Nanobody mutations against a Microcoleus DUF1737 protein

The target was a DUF1737 domain-containing protein from an unclassified Microcoleus, possibly just one domain of it.

Target sequence: MNFDADRHIEGVPAGIEDVMSCVESILGDTWQKTGFGCLEIESERVKNGKIRVVVKGSTYYRYVITDAEVKKWLSGK

Starting nanobody, numbered sequentially along the chain: QVQLQESGGGLVQAGGSLRLSCAASGTSGLIQVMGWYRQAPGKERELVAGIRLSGRTNYADSVKGRFTISRDNAKNTVYLQMNSLKPEDTAVYYCAVLLPSPENPNENEYYWGQGTQVTVSS

The two are predicted to dock like this:
Amino acid sequence: MNFDADRHIEGVPAGIEDVMSCVESILGDTWQKTGFGCLEIESERVKNGKIRVVVKGSTYYRYVITDAEVKKWLSGK
Amino acid sequence: QVQLQESGGGLVQAGGSLRLSCAASGTSGLIQVMGWYRQAPGKERELVAGIRLSGRTNYADSVKGRFTISRDNAKNTVYLQMNSLKPEDTAVYYCAVLLPSPENPNENEYYWGQGTQVTVSS
């Protein structure tokens, strides 16, 4: 039996909340330890309705978010 | 080197409760997803529950309403509260975490615990 554990662990694809949690965690750690740091965030539309986001710290964290998520997130401001 | 330390397994009567814990150490990046899998004798390993850095969760249908996954990001520790246990829940439970690969930081890699036995007697 080939064990492929990662097919179901996420359940729901990563979204804007995961991007924001990543940013907050990196910044919070930087502030707590040194107060100095740099964080780059890049994004790019990759398909109709989908945007790839890369949070670049000491390592890269990748997410895909949707136009529907963005609209919902902005409307809740 | 990434190490996962599981605890909390054991023998319990049907209808009882157990709480599993798994502490991750030796990590160099944020743990994107933490979760639990289980494998009963003669069966395929199956997902039980997963929880993302954001706190979003997912559960196998067979455990929804009975199991609750949570994580403490400051301690890199994931918990599984198992209530209303059934004999069908008997399995070895494995902690799993998803981290950026140390050899290729642009890719994610899964790391596994050694497993902890949960036995539910009828």
């Amino acid at each position: 039996m080939n064990f492929d554990a990662d097919r179901h662990i996420e359940g729901v694809p990563a979204g804007i909340e995961d991007v924001m949690s990543c940013v907050e965690s990196i910044l919070g750690d930087t502030w707590q330890k040194t107060g100095f740091g740099c964080l780059e965030i890049e994004s790019e539309r990759v398909k109709n309705g989908k945007i790839r986001v890369v949070v670049k710290g000491s390592t890269y964290y990748r997410y895909v978010i949707t136009d529907a998520e963005v609209k919902k997130w902005l409307s809740g401001k | 080197q990434v190490q996962l330390q599981e605890s909390g397994g054991g023998l319990v009567q049907a209808g009882g409760s157990l709480r599993l814990s798994c502490a991750a150490s030796g990590t160099s990046g944020l743990i994107q997803v933490m979760g639990w899998y289980r494998q009963a004798p003669g069966k395929e390993r199956e997902l039980v529950a997963g929880i993302r850095l954001s706190g979003r969760t997912n559960y196998a249908d067979s455990v929804k309403g009975r199991f609750t996954i949570s994580r403490d990001n400051a301690k890199n520790t994931v918990y599984l509260q198992m209530n209303s246990l059934k004999p069908e829940d008997t399995a070895v439970y494995y902690c799993a975490v998803l981290l950026p690969s140390p050899e290729n930081p642009n890719e994610n890699e899964y790391y596994w615990g050694q497993g902890t036995q949960v036995t539910v007697s009828s």

All structures and binding outcomes here were computed, with no measured affinities behind them.

The first mutant was P100I, in the nanobody's CDR3. The starting design, which served as the baseline, could not be placed reliably on the target, so P100 had no assignable partners. Predicted affinity stayed about level. Trading the rigid proline for a branched hydrophobic residue left the placement unresolved, and the baseline stood.

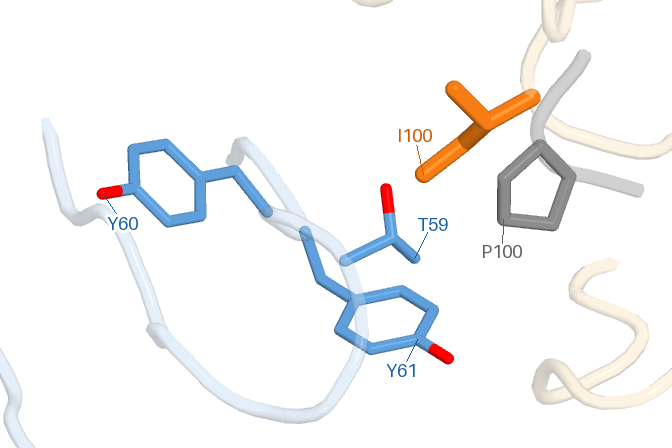
P100I near target T59, Y60 and Y61, with the old side chain gray, the new one orange and target residues blue. The close-ups each come from a single predicted structure, whose polar contacts are dashed; a bond that most other predictions lack is treated as absent in the text.

Next came L30V in CDR1 with R56Y in CDR2, again at positions without defined contacts. By the model, this mutant was about as likely to bind as the baseline. The smaller aliphatic residue and the aromatic replacement for arginine yielded no dependable pose, and neither was kept.

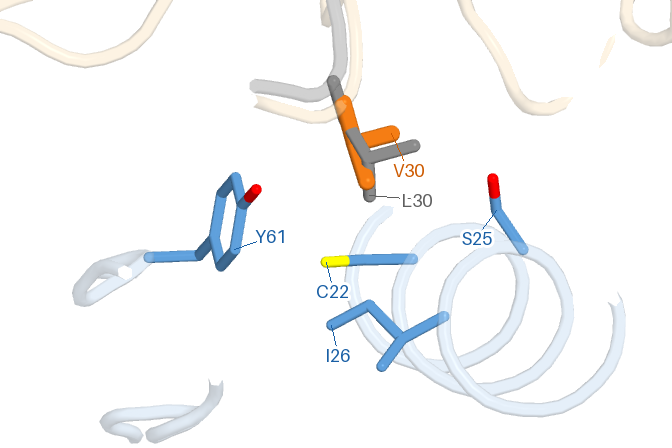
L30V with target C22, S25, I26 and Y61.

G35Q put a polar side chain into CDR1, while L53V shortened a hydrophobic one in CDR2. Neither original residue had an established partner. Predicted affinity fell, and the pair was dropped. The binding mode was still uncertain, so contacts could not explain the loss.

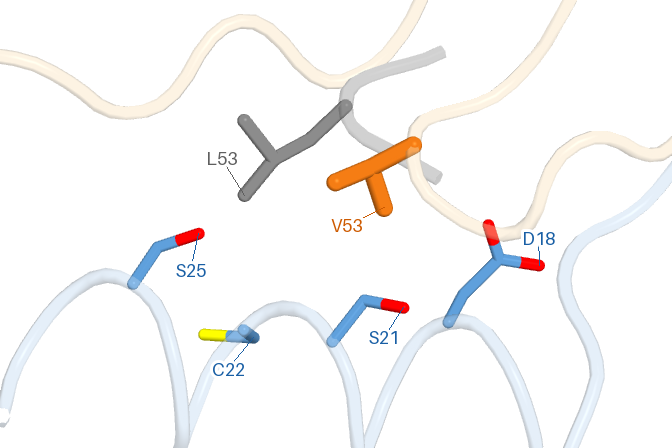
L53V with target D18, S21, C22 and S25.

S54Y replaced a small CDR2 hydroxyl residue, its contacts also undefined, with a large aromatic one. The model rated this mutant less likely to bind, so serine stayed. The ring may have been too bulky, though there was no trustworthy pose to check.

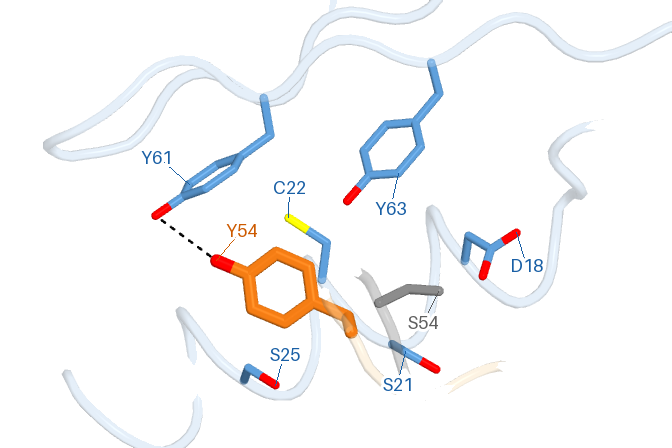
S54Y with target D18, S21, C22, S25, Y61 and Y63, the old binder overlaid on the new pose.

R52L removed a positive charge from CDR2, at another position with no assigned partners. Predicted affinity went down, and arginine was retained. Leucine's side chain cannot form hydrogen bonds, which might have mattered, but the complex remained too uncertain to say.

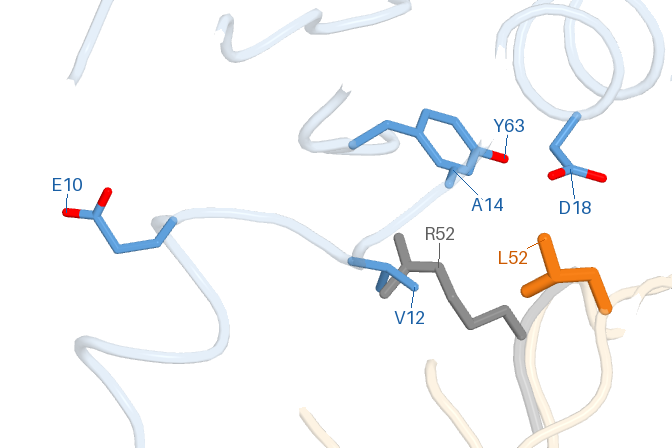
R52L with target E10, V12, A14, D18 and Y63.

N58R added a positive charge to CDR2 in place of an asparagine with no defined contacts. Predicted affinity rose, and this mutant became the baseline. The nanobody now had a well-defined pose, with R58 lying against target D6, V12 and P13, forming a salt bridge to D6 and hydrogen bonding to the backbone of target G11. Arginine's reach and charge probably anchored it on this acidic stretch.

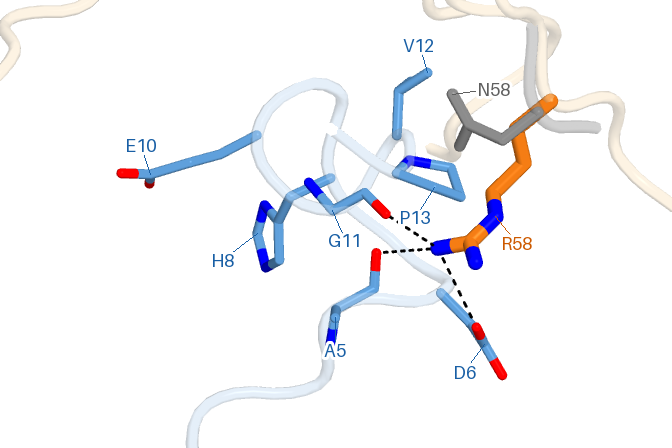
N58R with target A5, D6, G11, V12 and P13.

P100A trimmed the CDR3 proline, which in the new baseline rested on target T59 and Y61. The modelled likelihood of binding hardly moved, and proline stayed. Alanine only grazed target T59 and Y60. Meanwhile, the backbone of binder P105 gained a hydrogen bond to target R62, and binder N106 lost its packing against that residue. The loop may have adjusted enough to compensate.

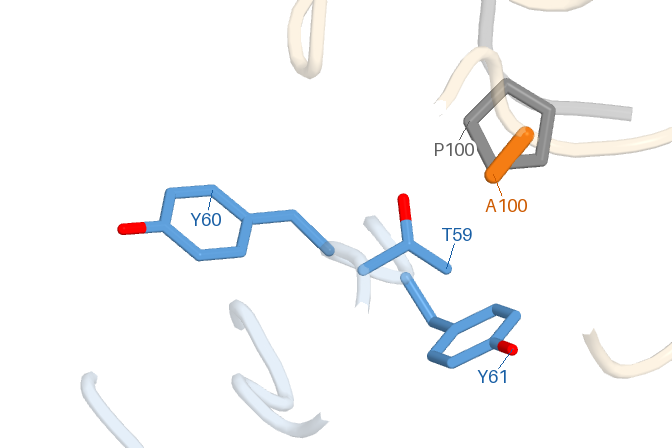
P100A with target T59, Y60 and Y61.

S54D and P105E introduced acidic residues into CDR2 and CDR3. Binder S54 had sat against target E17 and D18, hydrogen bonding to D18, while P105 had only brushed target Y60 and R62. Predicted affinity fell sharply, and the mutant was discarded. It had no reliable pose. Repulsion between the new aspartate and the target's carboxylates was a plausible cause, although P105E could have contributed.

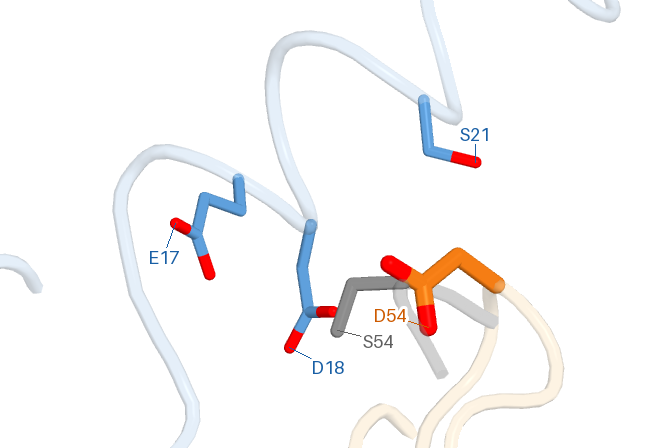
S54D with target E17, D18 and S21.

The following mutant combined M34L in CDR1 with R52E in CDR2. Binder M34 had made slight contact with target I9. R52 had hydrogen bonded to the backbone of target E10 and V12 and lain against V12, A14 and D18. By the model, binding became much less likely, so both were rejected. The defined pose disappeared. I would suspect the charge reversal, since glutamate cannot donate those hydrogen bonds and would face target D18, but it was not tested alone.

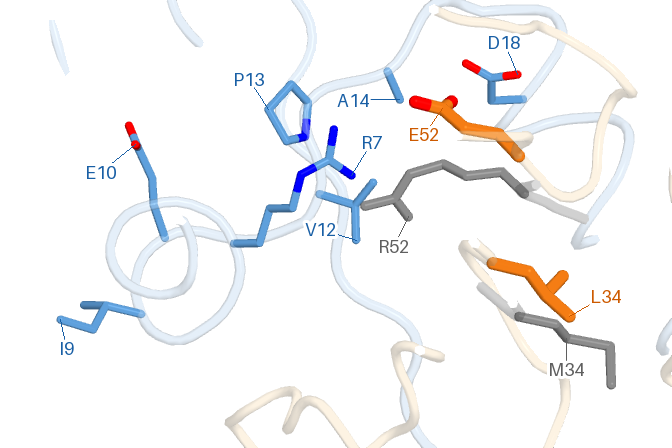
R52E and M34L with target I9, E10, V12, A14 and D18.

R56Y was then paired with Y110I in CDR3. Binder R56 had formed a salt bridge with target E17, and Y110 had leaned on target I9. Predicted affinity dropped steeply, leaving the baseline in place. The mutant could not be positioned with confidence. Tyrosine could not supply the salt bridge, which may have mattered now that there was a pose to lose, though Y110I may have shared the blame.

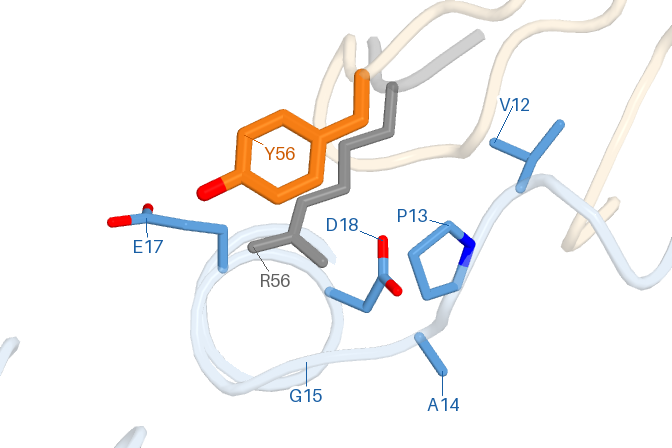
R56Y with target P13, A14, E17 and D18.

L30I came with Y110E. Binder L30 had nestled against target helix residues C22, S25 and I26 and strand residue Y61, with a backbone hydrogen bond to Y61, while Y110 had contacted target I9. This mutant was far more likely to bind, by the model, and took over as the baseline. I30 kept the leucine's contacts apart from C22, and E110 still touched I9. Elsewhere, binder Y37 gained packing on target H8, and binder N108 a hydrogen bond to target E10. The gain may have reflected better overall seating, but the local contacts did not explain its size, and neither mutation could be credited separately.

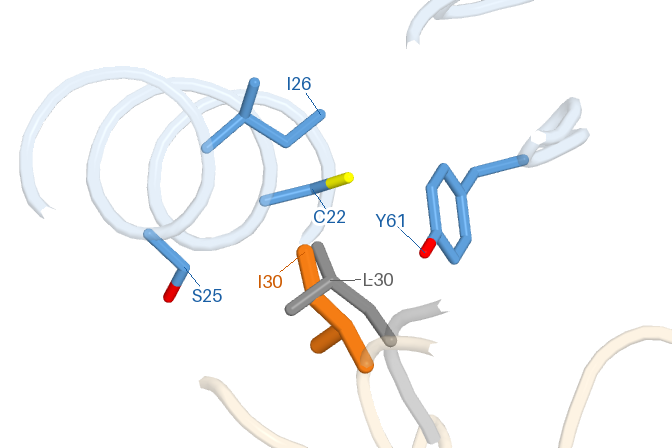
L30I with target C22, S25, I26 and Y61.

G29F in CDR1 was tried with R52T. Binder G29 had scarcely reached target Y61, while R52 still bonded to the backbone of target E10 and V12 and covered V12, A14 and D18. Predicted affinity was essentially unchanged, and the pair was not adopted. F29 settled on target T59, and T52 kept the arginine's packing partners while hydrogen bonding to D18 instead. Binder L53 gained a backbone hydrogen bond to target D18 and binder R56 met target A14, but hydrogen bonds from binder Q32 to target Y63 and binder N108 to target E10 were lost. These changes apparently balanced out.

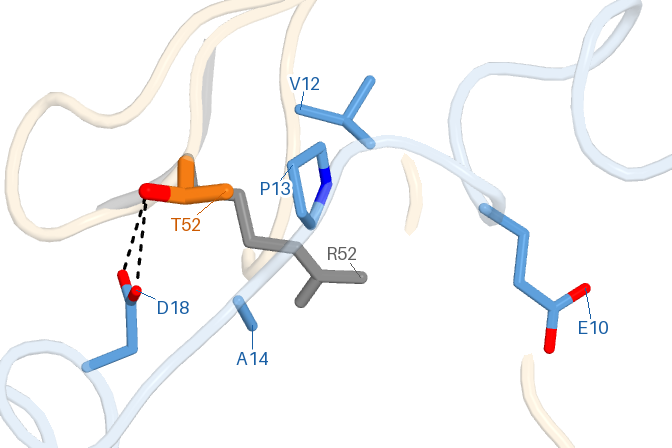
R52T with target E10, V12, P13, A14 and D18.

G29F appeared again, this time with Q32I in CDR1 and P105I. Binder G29 had skimmed target Y61, Q32 had rested on Y61 and hydrogen bonded to target Y63, and P105 had lightly touched target T59, Y60 and R62. Predicted affinity increased, making this the baseline. F29 lay against T59, I32 against Y61 without the hydrogen bond, and I105 against Y60. Binder R52 also gained a hydrogen bond to the backbone of target P13, and binder R56 packed on target A14. More hydrophobic cover for the aromatic strand probably helped, though the individual contributions were unknown.

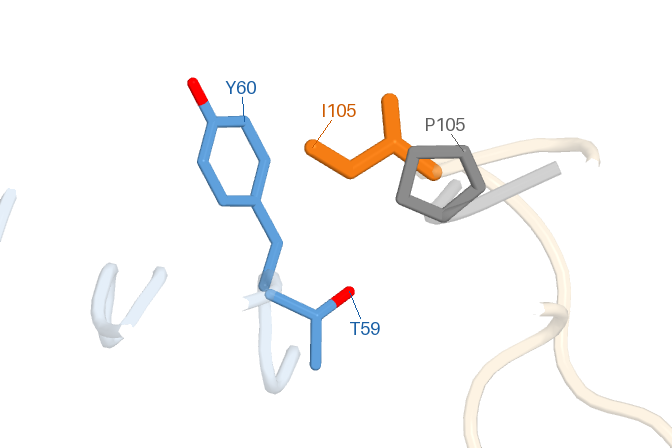
P105I with target T59 and Y60.

Another mutant joined R56Y with A96V and P100V in CDR3. Binder R56 now lay along target P13 and A14, hydrogen bonded to the A14 backbone and formed salt bridges with target E17 and E69. A96 had only just reached target I9, and P100 had sat on target T59 and Y61. The model judged binding far less likely, and none was kept. No convincing pose remained. Losing the arginine's network was one likely factor, but the valines could also have disturbed CDR3.

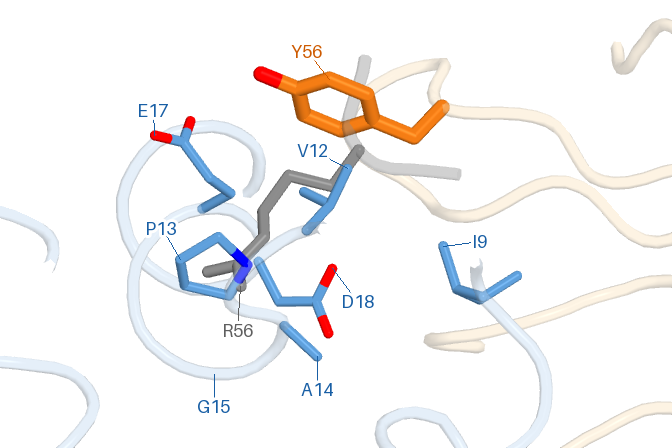
R56Y with target P13, A14, G15, E17 and D18.

I30V shortened the binder residue that now contacted target C22, S25, I26 and Y61. Predicted affinity held roughly steady, and isoleucine remained. Valine lost C22 and S25 but kept I26, Y61 and the backbone hydrogen bond to Y61, suggesting that these were enough to hold this part of CDR1.

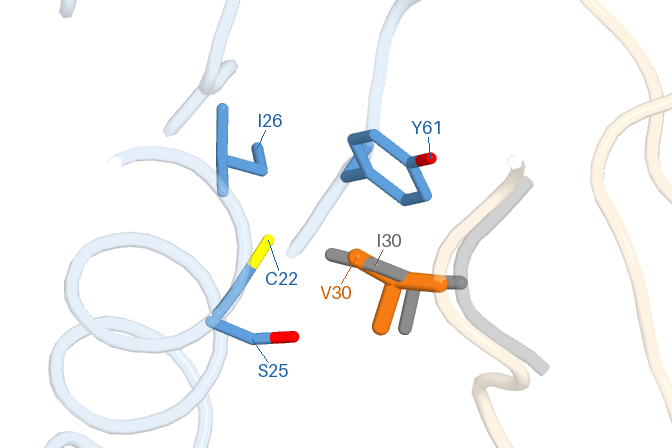
I30V with target C22, S25, I26 and Y61.

F29L, I32R and R56H were made together. Binder F29 had covered target T59, I32 had covered target Y61, and R56 had engaged target P13, A14, E17 and E69. Predicted affinity plunged, and the baseline was retained. The placement became uncertain. Histidine, short and mostly neutral, would struggle to preserve the salt bridges, and arginine at 32 put charge into a hydrophobic contact, but the effects could not be separated.

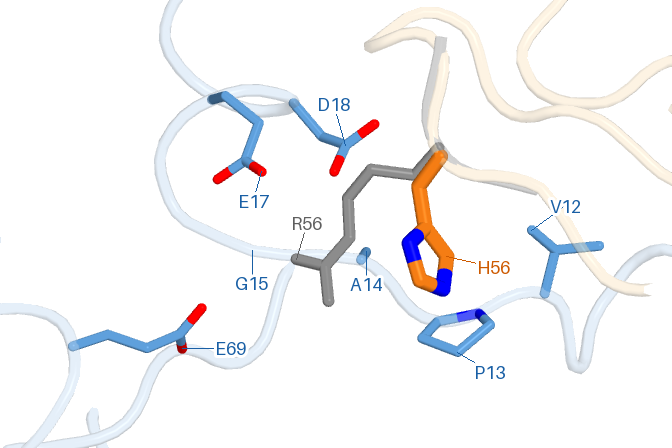
R56H with target P13, A14, E17 and E69, the mutant overlaid on the baseline's pose.

V33R changed a CDR1 valine that had been tucked against target I9 and V12. By the model, the mutant was much less likely to bind, so valine stayed. The pose was no longer reliable, probably because a long, charged side chain could not fit against that hydrophobic pair.

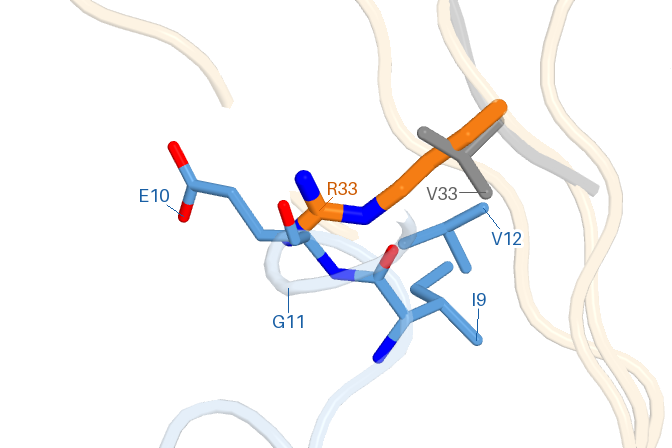
V33R with target I9, E10, G11 and V12, the mutant overlaid on the baseline's pose.

The best design overall was the baseline set by G29F, Q32I and P105I, which also carried N58R, L30I and Y110E. It had a confidently modelled interface and was predicted to be far more likely to bind than the starting nanobody.

Final sequence: QVQLQESGGGLVQAGGSLRLSCAASGTSFIIIVMGWYRQAPGKERELVAGIRLSGRTRYADSVKGRFTISRDNAKNTVYLQMNSLKPEDTAVYYCAVLLPSPENINENEEYWGQGTQVTVSS

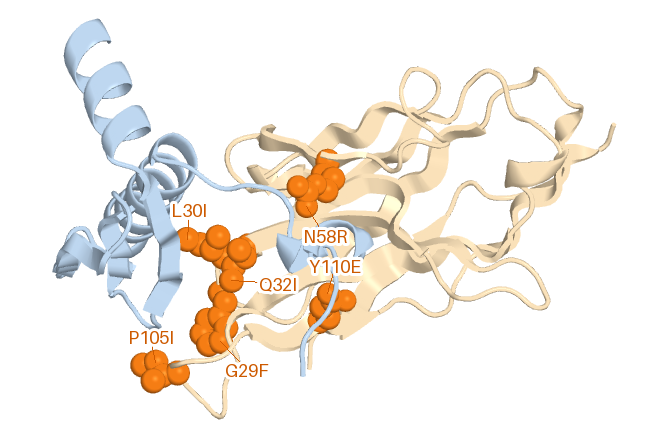
The final complex, with the target pale blue, the binder pale orange and side chains that differ from the start as orange spheres.

For this target, the predictions favored positive charge and hydrogen bond donors in CDR2, facing the acidic residues and exposed backbone around the target's P13 loop. Binder R58, paired with target D6, was the only gain traced to a single mutation. Binder R56 reached target E17 and E69, although it was never changed alone. Position 52 suited arginine and accepted threonine alongside G29F, while a small serine at 54 suited target D18.

The predictions also favored hydrophobic cover over two patches. Binder F29, I30, I32, P100 and I105 covered target T59, Y60, Y61 and the neighboring helix at I26, with valine tolerated at 30 and alanine at 100. Binder V33 met target I9 and V12, and binder Y37, L47, L98 and E110 also contacted I9. Binder E44, N106 and N108 added polar links to target R7, R62 and E10, respectively.

The clearest things to avoid, by the model, were arginine at binder position 33 and, on weaker evidence from the unplaced starting design, leucine at 52 or tyrosine at 54. Acidic residues at 52 or 54 and loss of R56 also looked risky, though those warnings came from combined mutations.